# Reading an Antibody Interface on a Nitrate/Nitrite Response Regulator

## The target and its site

The target is a nitrate/nitrite response regulator protein from Micrococcales, shown here perhaps as a single domain. Regulators of this family typically control genes by binding DNA. The binder is an antibody Fv, a heavy-chain and a light-chain variable domain. Every structure and every outcome below is computed, inferred from modelled complexes and how favorable their interfaces look, and none is measured.

Target: MRAVAGGDAVLAPRVARFVVAHVASSRVGEETVGARHALAQLTDRERDIAGLVAEGLSNADIAQRVYVSEATVKTHLGRVMTKLGLANRVQVALLVERAR

Starting design: VH: EVQLQESGPSLVKPSQTLSLTCSVTGDSITNRPWSWIRKFPGNKLEYMGYITGGGSTNYHPSLKSRISITRDTSKNQHYLQLSSVTTEDTATYYCANQSLDYWGEGTLVTVSA VL: DIVLTQSPATLSVTPGDSVSLSCRASQSDDPPVHWYQQKSHESPRLLIKYVIQLMSGIPSRFSGSGSGTDFTLSINSVETEDFGMYFCQQDDGDLYTFGGGTKLEIK

Co-folded model of the target and the binder:
């Protein structure tokens, strides 16, 4: 739908704001449900590590917290990213926060 | 509070399939992974496997050819099937969440002719 | 593949004694150990997660330690309610292995 040039700018902006607000609200709800469904694919170990990533811990800090080697943390985080179709740890953190 | 309860036959004949139900209340089985564990006479525990909230499974390698864990999300139940049982499968069977901080009461299954 | 050896198999103590229960892993791949208590006619109860993390509601007289292949559950001043079976469990991130258990009994 295109706004008509010069004719209805006041009405088009009001309608646009309403549509954007409604779509954004609906998308937030769907994104939260989708994030929770995605996290449900993880084992509890993978979920623990993803949660610690979302808290901002480094792999070394996570390794100390869950009493494993840093290499093991990297392995589990790699499985998390593969299962969730995510490219990096920032995306993991964002998904975890979206599921909150 | 999450509660789990096992149910099923207490006696199974050798070569048959052992089938148990875990009924979960207080949480949806789609939210987290759930486990089956058994305790043999003599107090040995064996972790049998799990099913994730998304339905993916993994099984102990020694059981992989005989075990199946499935679910019915509308009933909030998950199921254990163990085929070709022998008397060595006599045990108390537990369901639990994967973190093992919520356990069912356990059900004794005896495999006997 | 991992075998967890718990010792002793039975530990007889008087209430008030302090005790240590041993769990040794056959491999040094640094998987964390968790500890469980099982009293007669009850389901197992998680006491300690990730070697040292005391679960909520567990008395502070329980503690865990260890690294590598050697892990210990300590009970400072055993109480009568503490008698029962204790299991260690190795968490390799996917499937688990349990130790054979230590029976803590009064005497």
């Amino acid at each position: 739908m295109r706004a008509v040039a010069g004719g209805d700018a006041v009405l088009a902006p009001r309608v646009a704001r309403f549509v954007v607000a409604h779509v954004a609200s609906s998308r937030v709800g769907e994104e939260t449900v989708g994030a929770r469904h995605a996290l449900a694919q993880l084992t509890d170990r993978e979920r623990d590590i993803a949660g610690l990533v979302a808290e901002g811990l480094s792999n070394a800090d996570i390794a100390q917290r869950v009493y494993v080697s840093e290499a093991t943390v990297k392995t589990h985080l790699g499985r998390v990213m593969t299962k969730l179709g995510l490219a990096n740890r920032v995306q993991v953190a964002l998904l975890v926060e979206r599921a909150r | 509070e999450v509660q789990l309860q096992e149910s099923g036959p207490s006696l199974v004949k050798p070569s048959q399939t052992l089938s148990l139900t875990c009924s979960v209340t207080g949480d949806s089985i789609t939210n987290r992974p759930w486990s089956w564990i058994r305790k043999f006479p003599g107090n040995k525990l064996e972790y049998m496997g799990y099913i994730t909230g998304g339905g993916s499974t993994n099984y102990h390698p020694s059981l992989k050819s005989r075990i199946s864990i499935t679910r019915d999300t509308s009933k909030n139940q998950h199921y254990l099937q163990l085929s070709s049982v022998t008397t060595e499968d006599t045990a108390t069977y537990y369901c639990a969440n994967q973190s093992l901080d919520y356990w069912g009461e356990g059900t004794l299954v005896t495999v006997s002719a | 593949d991992i075998v967890l050896t718990q010792s002793p198999a039975t530990l007889s103590v008087t209430p008030g004694d302090s005790v240590s229960l041993s769990c040794r892993a056959s491999q040094s791949d640094d998987p964390p150990v968790h500890w469980y208590q099982q009293k007669s006619h009850e389901s197992p109860r998680l006491l300690i997660k990730y070697v040292i993390q005391l679960m909520s509601g567990i008395p502070s007289r329980f503690s865990g330690s260890g690294s590598g292949t050697d892990f210990t559950l300590s009970i400072n001043s055993v109480e009568t309610e503490d008698f029962g079976m204790y299991f260690c469990q190795q968490d390799d991130g996917d499937l688990y292995t349990f130790g054979g258990g230590t029976k803590l009994e009064i005497k």

Residues are numbered sequentially along each chain. The site combines helices, including Arg36, His37, Asp44, Arg45 and Asp48, with loops at Gln41 to Thr43 and Tyr67 to Ser69. In the starting model, the heavy chain covers the first loop and the light chain covers the second.

## CDR-H1 and CDR-H2, with CDR-L1

Q: Trial 1 changes the starting design with heavy-chain p.Asn31Tyr (CDR-H1) and p.Gly54Trp (CDR-H2). What happens?

A: The pair is predicted to bind better and becomes the current lead. Residue 31 keeps its backbone hydrogen bond to target Arg47, and the new Tyr31 side chain also packs against Arg36. Gly54 gives up a backbone pairing with Ala40, while Trp54 covers His37, Ala40 and Gln41 and hydrogen-bonds to the backbone of His37. The likely reason is that large aromatic side chains bury surface that Asn and Gly leave open.

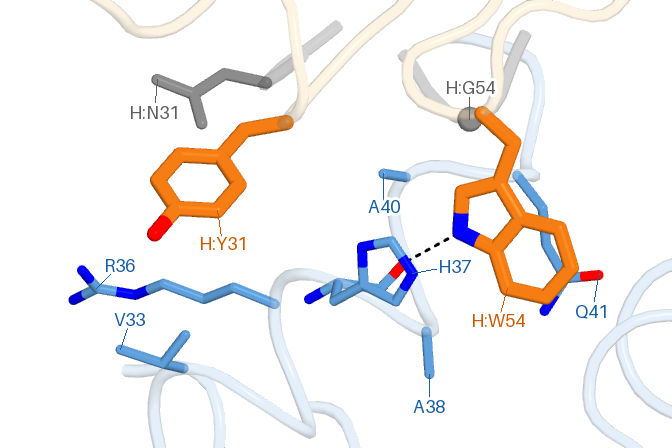
Heavy-chain p.Asn31Tyr and p.Gly54Trp near target Arg36, His37, Ala40 and Gln41, with old side chains gray, new ones orange and target residues blue. The close-ups each come from a single predicted structure, whose polar contacts are dashed; some don't hold up in repeat predictions, and the text doesn't count them.

Q: Trial 2 adds heavy-chain p.Gly53Met (CDR-H2) and light-chain p.Asp30Glu (CDR-L1) to the current lead. Does it help?

A: It is much less likely to bind, by the model, so the lead stands. Gly53 pairs backbone to backbone with target Ala40. Light-chain Asp30 packs on Val68 and Ser69 and hydrogen-bonds to Ser69 and Thr72. Neither replacement is placed with any confidence. Glu keeps the charge of Asp but is longer, so perhaps length matters here; Met53 may share the blame.

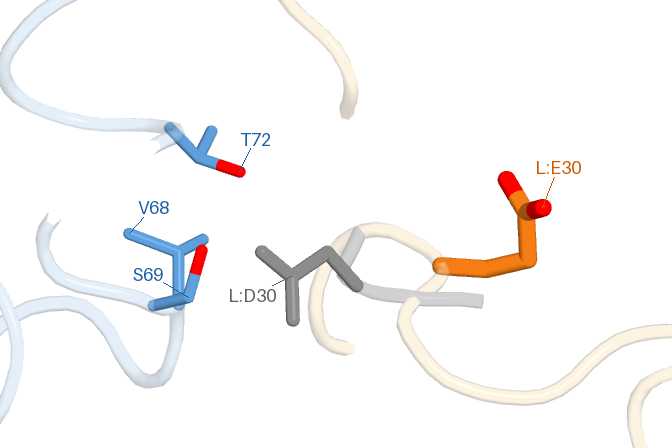
Light-chain p.Asp30Glu, laid onto the earlier design's pose, with target Val68, Ser69 and Thr72.

## CDR-H3, CDR-H1 and the light-chain loops

Q: Trial 3 combines heavy-chain p.Gln98Asn (CDR-H3) with light-chain p.Pro31Val (CDR-L1), p.Met55Leu (CDR-L2) and p.Tyr96Gln (CDR-L3). Which way does it go?

A: Predicted affinity is higher, and all four mutations carry forward in the new current lead. Asn98 keeps its hydrogen bonds to the target's Asp44 but no longer packs on Thr43. The three light-chain positions have no steady target contact before or after. Nearby, light-chain His34 now hydrogen-bonds to Arg45, while Pro32 and Tyr50 lose their packing there. These mixed shifts don't explain the gain.

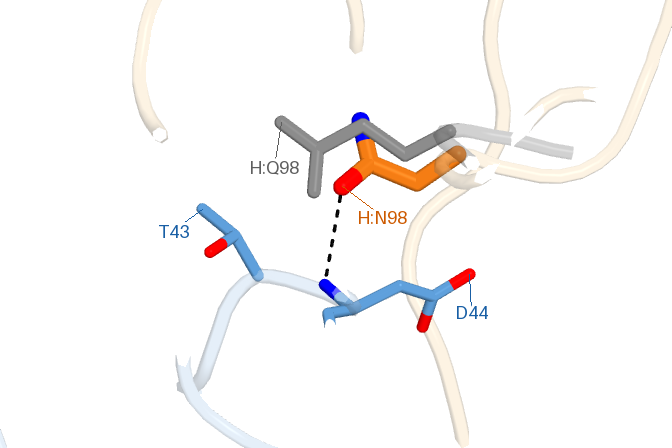
Heavy-chain p.Gln98Asn beside target Thr43 and Asp44.

Q: Trial 4 tries heavy-chain p.Pro33Asn (CDR-H1) and light-chain p.Gln53Asp (CDR-L2). What follows?

A: The pair is predicted to strongly destabilize the complex, and the lead is unchanged. Pro33 packs on target Thr43 and Asp44; Asn33 instead hydrogen-bonds to the backbone of Leu42. Gln53 hydrogen-bonds to the backbone of Arg65, which Asp53 hardly reaches. Heavy-chain Tyr50 and Gly53 also lose their contacts with Thr43 and Ala40. Plausibly, one new polar contact can't repay the lost packing.

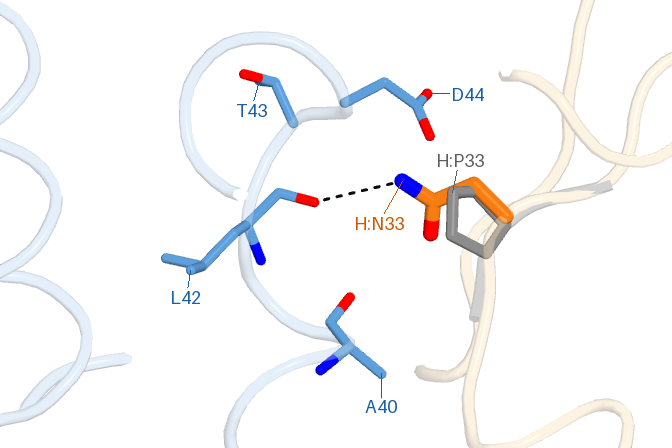
Heavy-chain p.Pro33Asn with target Ala40, Leu42, Thr43 and Asp44, the old binder laid onto the new pose.

Q: Trial 5 tests heavy-chain p.Tyr50Asn (CDR-H2) with light-chain p.Asp30Met (CDR-L1), p.Tyr50Phe (CDR-L2) and p.Gly93Ala (CDR-L3). How does it fare?

A: Predicted affinity is far lower, and the lead holds. None of the four new residues has a trustworthy position. At stake are heavy-chain Tyr50 packing on Thr43, Asp30's bonds to Ser69 and Thr72, and light-chain Tyr50, which packs on Val66 and hydrogen-bonds to Asp48. Gly93 makes only marginal contact. Phe lacks the hydroxyl of Tyr, so losing the bond to Asp48 may contribute, though the trial can't separate the four.

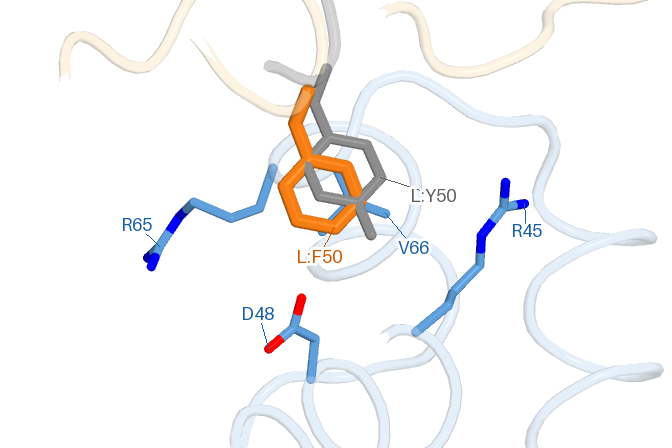
Light-chain p.Tyr50Phe near target Arg45, Asp48, Arg65 and Val66.

## CDR-L1 and CDR-L2, then the heavy-chain loops

Q: Trial 6 pairs light-chain p.Asp30Ser (CDR-L1) with p.Ile52Thr (CDR-L2). Better or worse?

A: Far worse binding is predicted, so neither mutation is kept. Ser30 still packs on target Val68 but loses every hydrogen bond to Ser69 and Thr72. Thr52 scarcely meets Tyr67, where Ile52 packs. The smaller, uncharged Ser probably can't replace what Asp does.

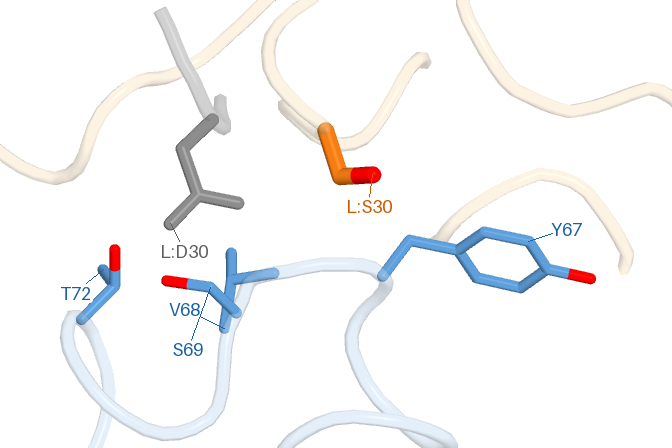
Light-chain p.Asp30Ser facing target Tyr67, Val68, Ser69 and Thr72.

Q: Trial 7 introduces heavy-chain p.Tyr31Arg (CDR-H1) and p.Asn98Tyr (CDR-H3). What is the result?

A: By the model, this version is much less likely to bind, and the lead remains. Tyr31 packs on target Arg36, and Asn98 is bonded to Asp44; both replacements end up in uncertain positions. Arg31 would put positive charge beside Arg36 and Arg47, a probable source of repulsion.

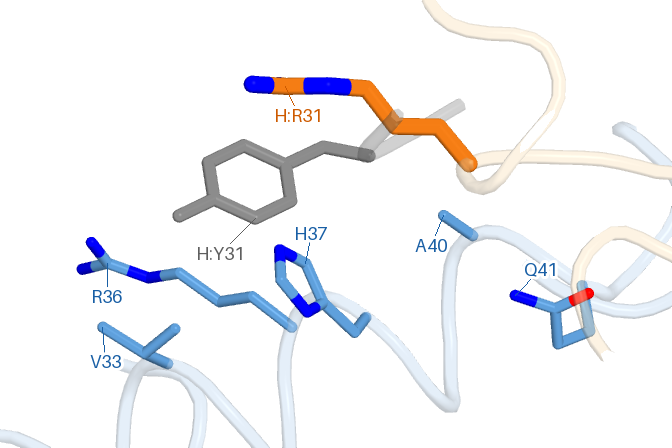
Heavy-chain p.Tyr31Arg among target Val33, Arg36, His37, Ala40 and Gln41.

Q: Trial 8 makes heavy-chain p.Arg32Val (CDR-H1) and light-chain p.Asp91Ile (CDR-L3). What changes?

A: The complex is predicted to be heavily destabilized, leaving the lead as it is. Arg32 has only loose contact with the target, but Asp91 packs on Arg45 and forms a salt bridge with it. Neither new side chain is reliably placed. Ile has no charge to offer Arg45, which likely hurts.

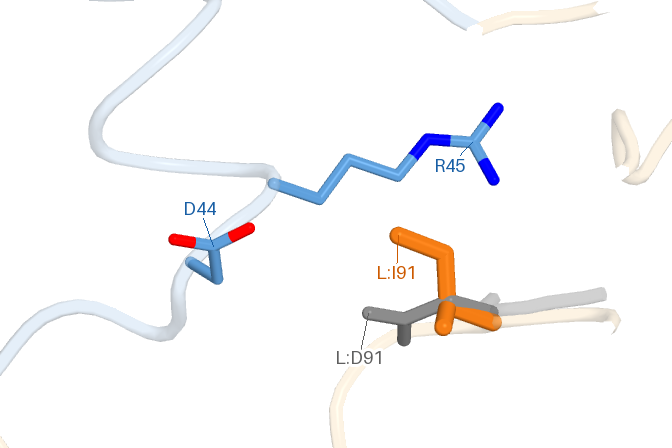
Light-chain p.Asp91Ile with target Asp44 and Arg45.

Q: Trial 9 swaps in heavy-chain p.Trp54Asp (CDR-H2) and p.Asn98Asp (CDR-H3). Where does it land?

A: It is predicted to bind worse, and the lead stays. Asp54 loses the hydrogen bond to His37's backbone and nearly all contact with target Ala40 and Gln41. Asp98 keeps its side-chain bond to the backbone of Asp44, but the bond from its own backbone is gone. Pro33 and Tyr50 lose packing too, despite new light-chain Lys49 salt bridges to Asp44 and Asp48. A small charged residue probably can't cover the surface that Trp does.

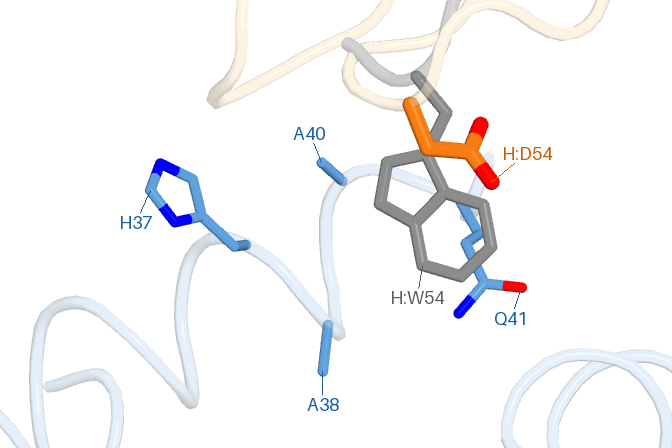
Heavy-chain p.Trp54Asp near target His37, Ala38, Ala40 and Gln41.

## CDR-L3, CDR-H3 and the pocket around Tyr50

Q: Trial 10 neutralizes two acids in CDR-L3, light-chain p.Asp91Asn and p.Asp94Thr. Is the charge needed?

A: Predicted affinity drops sharply, and the lead is retained. Asn91 replaces the salt bridge to target Arg45 with a backbone hydrogen bond, and Thr94 loses the salt bridge to Arg79. His34 also lets go of Arg45. The inference is that neutral side chains give up attraction to these arginines.

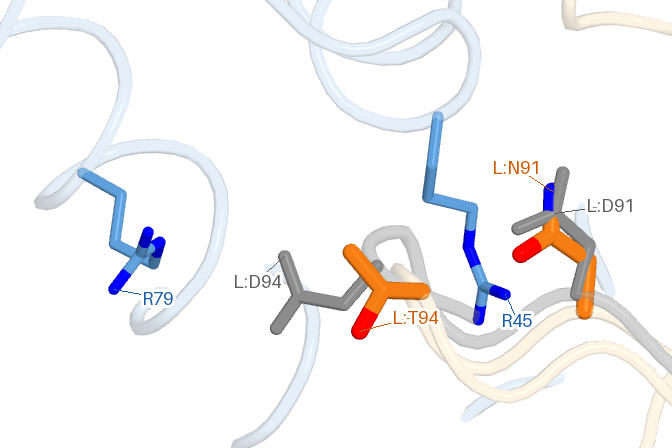
Light-chain p.Asp91Asn and p.Asp94Thr with target Arg45 and Arg79.

Q: Trial 11 places heavy-chain p.Asn98Arg and p.Ser99Ile side by side in CDR-H3. What does the model say?

A: Much worse binding is predicted; the lead survives. Asn98 and Ser99 both hydrogen-bond to and pack on target Asp44, whereas their replacements have no dependable pose. Both newcomers are bulkier, and Ile's side chain can't hydrogen-bond, so the close fit at Asp44 is probably lost.

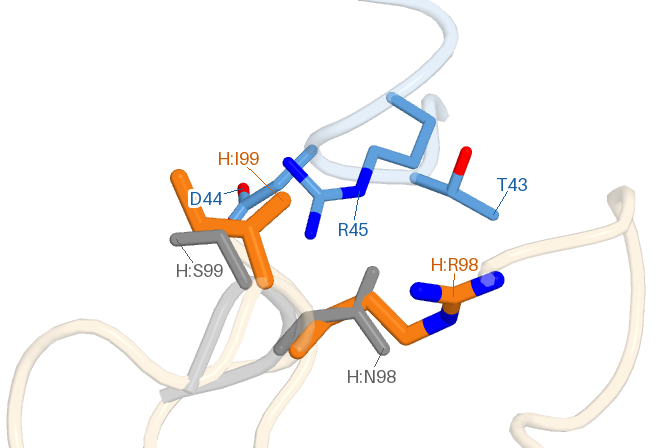
Heavy-chain p.Asn98Arg and p.Ser99Ile, laid onto the earlier design's pose, with target Thr43, Asp44 and Arg45.

Q: Trial 12 makes heavy-chain p.Pro33Ala (CDR-H1) and p.Tyr50Gly (CDR-H2), and light-chain p.Ile52Glu (CDR-L2) and p.Asp91Gly (CDR-L3). Can the interface absorb this?

A: Not by the model, which makes it less likely to bind than the lead. Ala33 and Gly50 give up the packing on target Thr43, and Gly91 loses the salt bridge to Arg45. Glu52 still packs on Tyr67 and adds a hydrogen bond. Trimming side chains probably costs more than that bond returns.

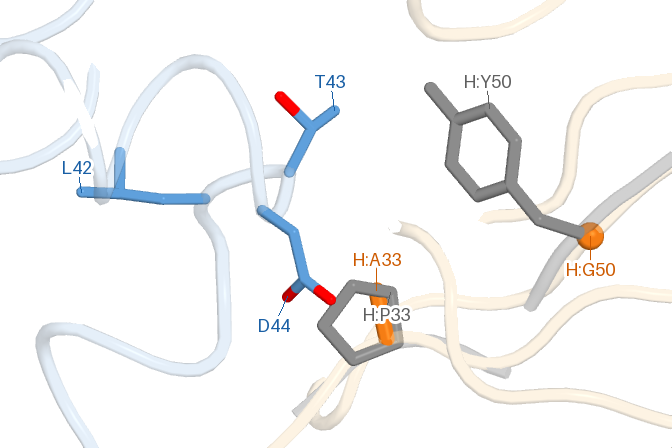
Heavy-chain p.Pro33Ala and p.Tyr50Gly by target Leu42, Thr43 and Asp44.

Q: Trial 13 tests light-chain p.Tyr50Glu (CDR-L2) and p.Asp92Arg (CDR-L3). What is predicted?

A: A large loss of affinity is predicted, and the lead is untouched. Tyr50 hydrogen-bonds to target Asp48 and packs on Val66; Asp92 only grazes His76. Neither replacement is confidently posed. Glu50 would bring negative charge towards Asp48, a likely penalty.

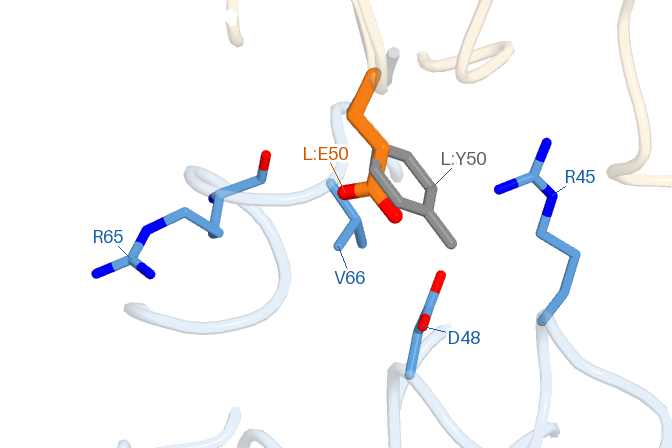
Light-chain p.Tyr50Glu, laid onto the earlier design's pose, with target Arg45, Asp48, Arg65 and Val66.

## The framework edge and CDR-H1

Q: Trial 14 changes heavy-chain p.Asp101Lys (CDR-H3) and light-chain p.Lys49Thr (framework). Do such peripheral positions matter?

A: The pair is predicted to stabilize the complex, and both mutations join the new current lead. Neither residue holds a steady target contact, though Thr49 comes near Arg45. Elsewhere, heavy-chain Thr30 gains a hydrogen bond to His37 and Asn97 gains one to Asp44, while Pro33 loses its packing on Asp44. How the mutations would cause these shifts is unclear from the contacts.

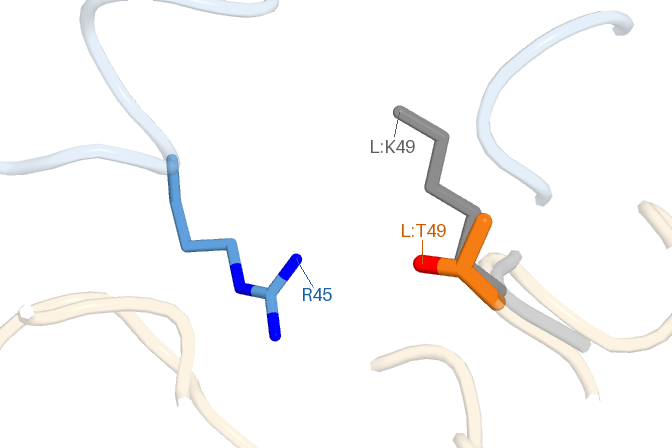
Light-chain p.Lys49Thr and target Arg45.

Q: Trial 15 tries heavy-chain p.Tyr31Val (CDR-H1) and light-chain p.Asp91Glu (CDR-L3). Does the lead change?

A: No; predicted affinity is lower. Val31 keeps the backbone bond to target Arg47 but loses the packing on Arg36 and His37. Glu91 preserves both the packing and the salt bridge with Arg45. Heavy-chain Thr30 and Tyr50 lose their contacts with His37 and Thr43. Val's smaller, non-aromatic side chain probably covers less of the helix.

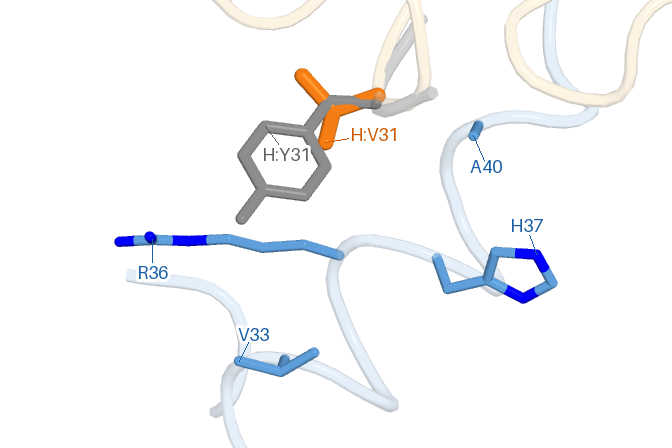
Heavy-chain p.Tyr31Val near target Val33, Arg36, His37 and Ala40.

## The assembled complex

The lead from trial 14 is the best design overall, and it is predicted to bind far better than the start. It carries heavy-chain p.Asn31Tyr, p.Gly54Trp, p.Gln98Asn and p.Asp101Lys, and light-chain p.Pro31Val, p.Lys49Thr, p.Met55Leu and p.Tyr96Gln.

Final design: VH: EVQLQESGPSLVKPSQTLSLTCSVTGDSITYRPWSWIRKFPGNKLEYMGYITGWGSTNYHPSLKSRISITRDTSKNQHYLQLSSVTTEDTATYYCANNSLKYWGEGTLVTVSA VL: DIVLTQSPATLSVTPGDSVSLSCRASQSDDVPVHWYQQKSHESPRLLITYVIQLLSGIPSRFSGSGSGTDFTLSINSVETEDFGMYFCQQDDGDLQTFGGGTKLEIK

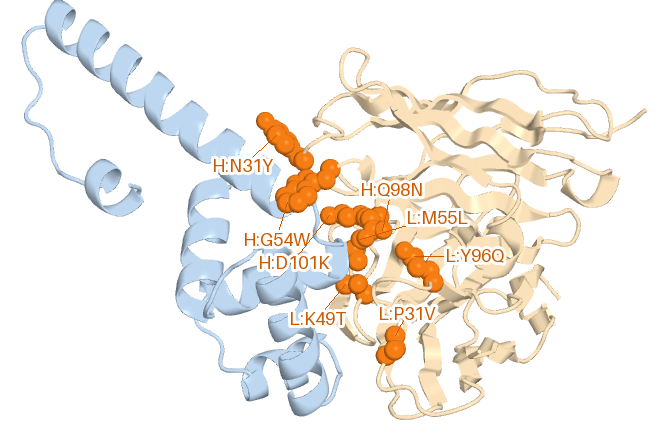
The whole final complex, target pale blue and binder pale orange, with side chains that differ from the start as orange spheres.

## What this target wants from a binder

Every trial combines mutations, so these lessons are what the predictions favor, not proof for any single residue.

On the heavy chain, they favor aromatic side chains at 31 and 54, over Arg36, His37, Ala40 and Gln41. Pro33 and Tyr50 supply packing around Thr43, and compact Gly53 pairs with Ala40. At Asp44, small polar Asn98 and Ser99 fit best; Tyr, Asp and Arg at 98 all appear in losing trials.

On the light chain, Asp30 suits Ser69 and Thr72, and Glu, Met and Ser all fare worse in combination. Tyr50 serves Asp48 and Val66, Ile52 packs on Tyr67, and Gln53 reaches the backbone of Arg65. Asp91 answers Arg45; Glu keeps that contact, so its own effect stays open.

The predictions advise against adding positive charge near Arg36 and Arg47, negative charge near Asp48, or trimming the side chains that pack on Thr43. Positions without steady contact can still accompany gains, for reasons the contacts don't reveal.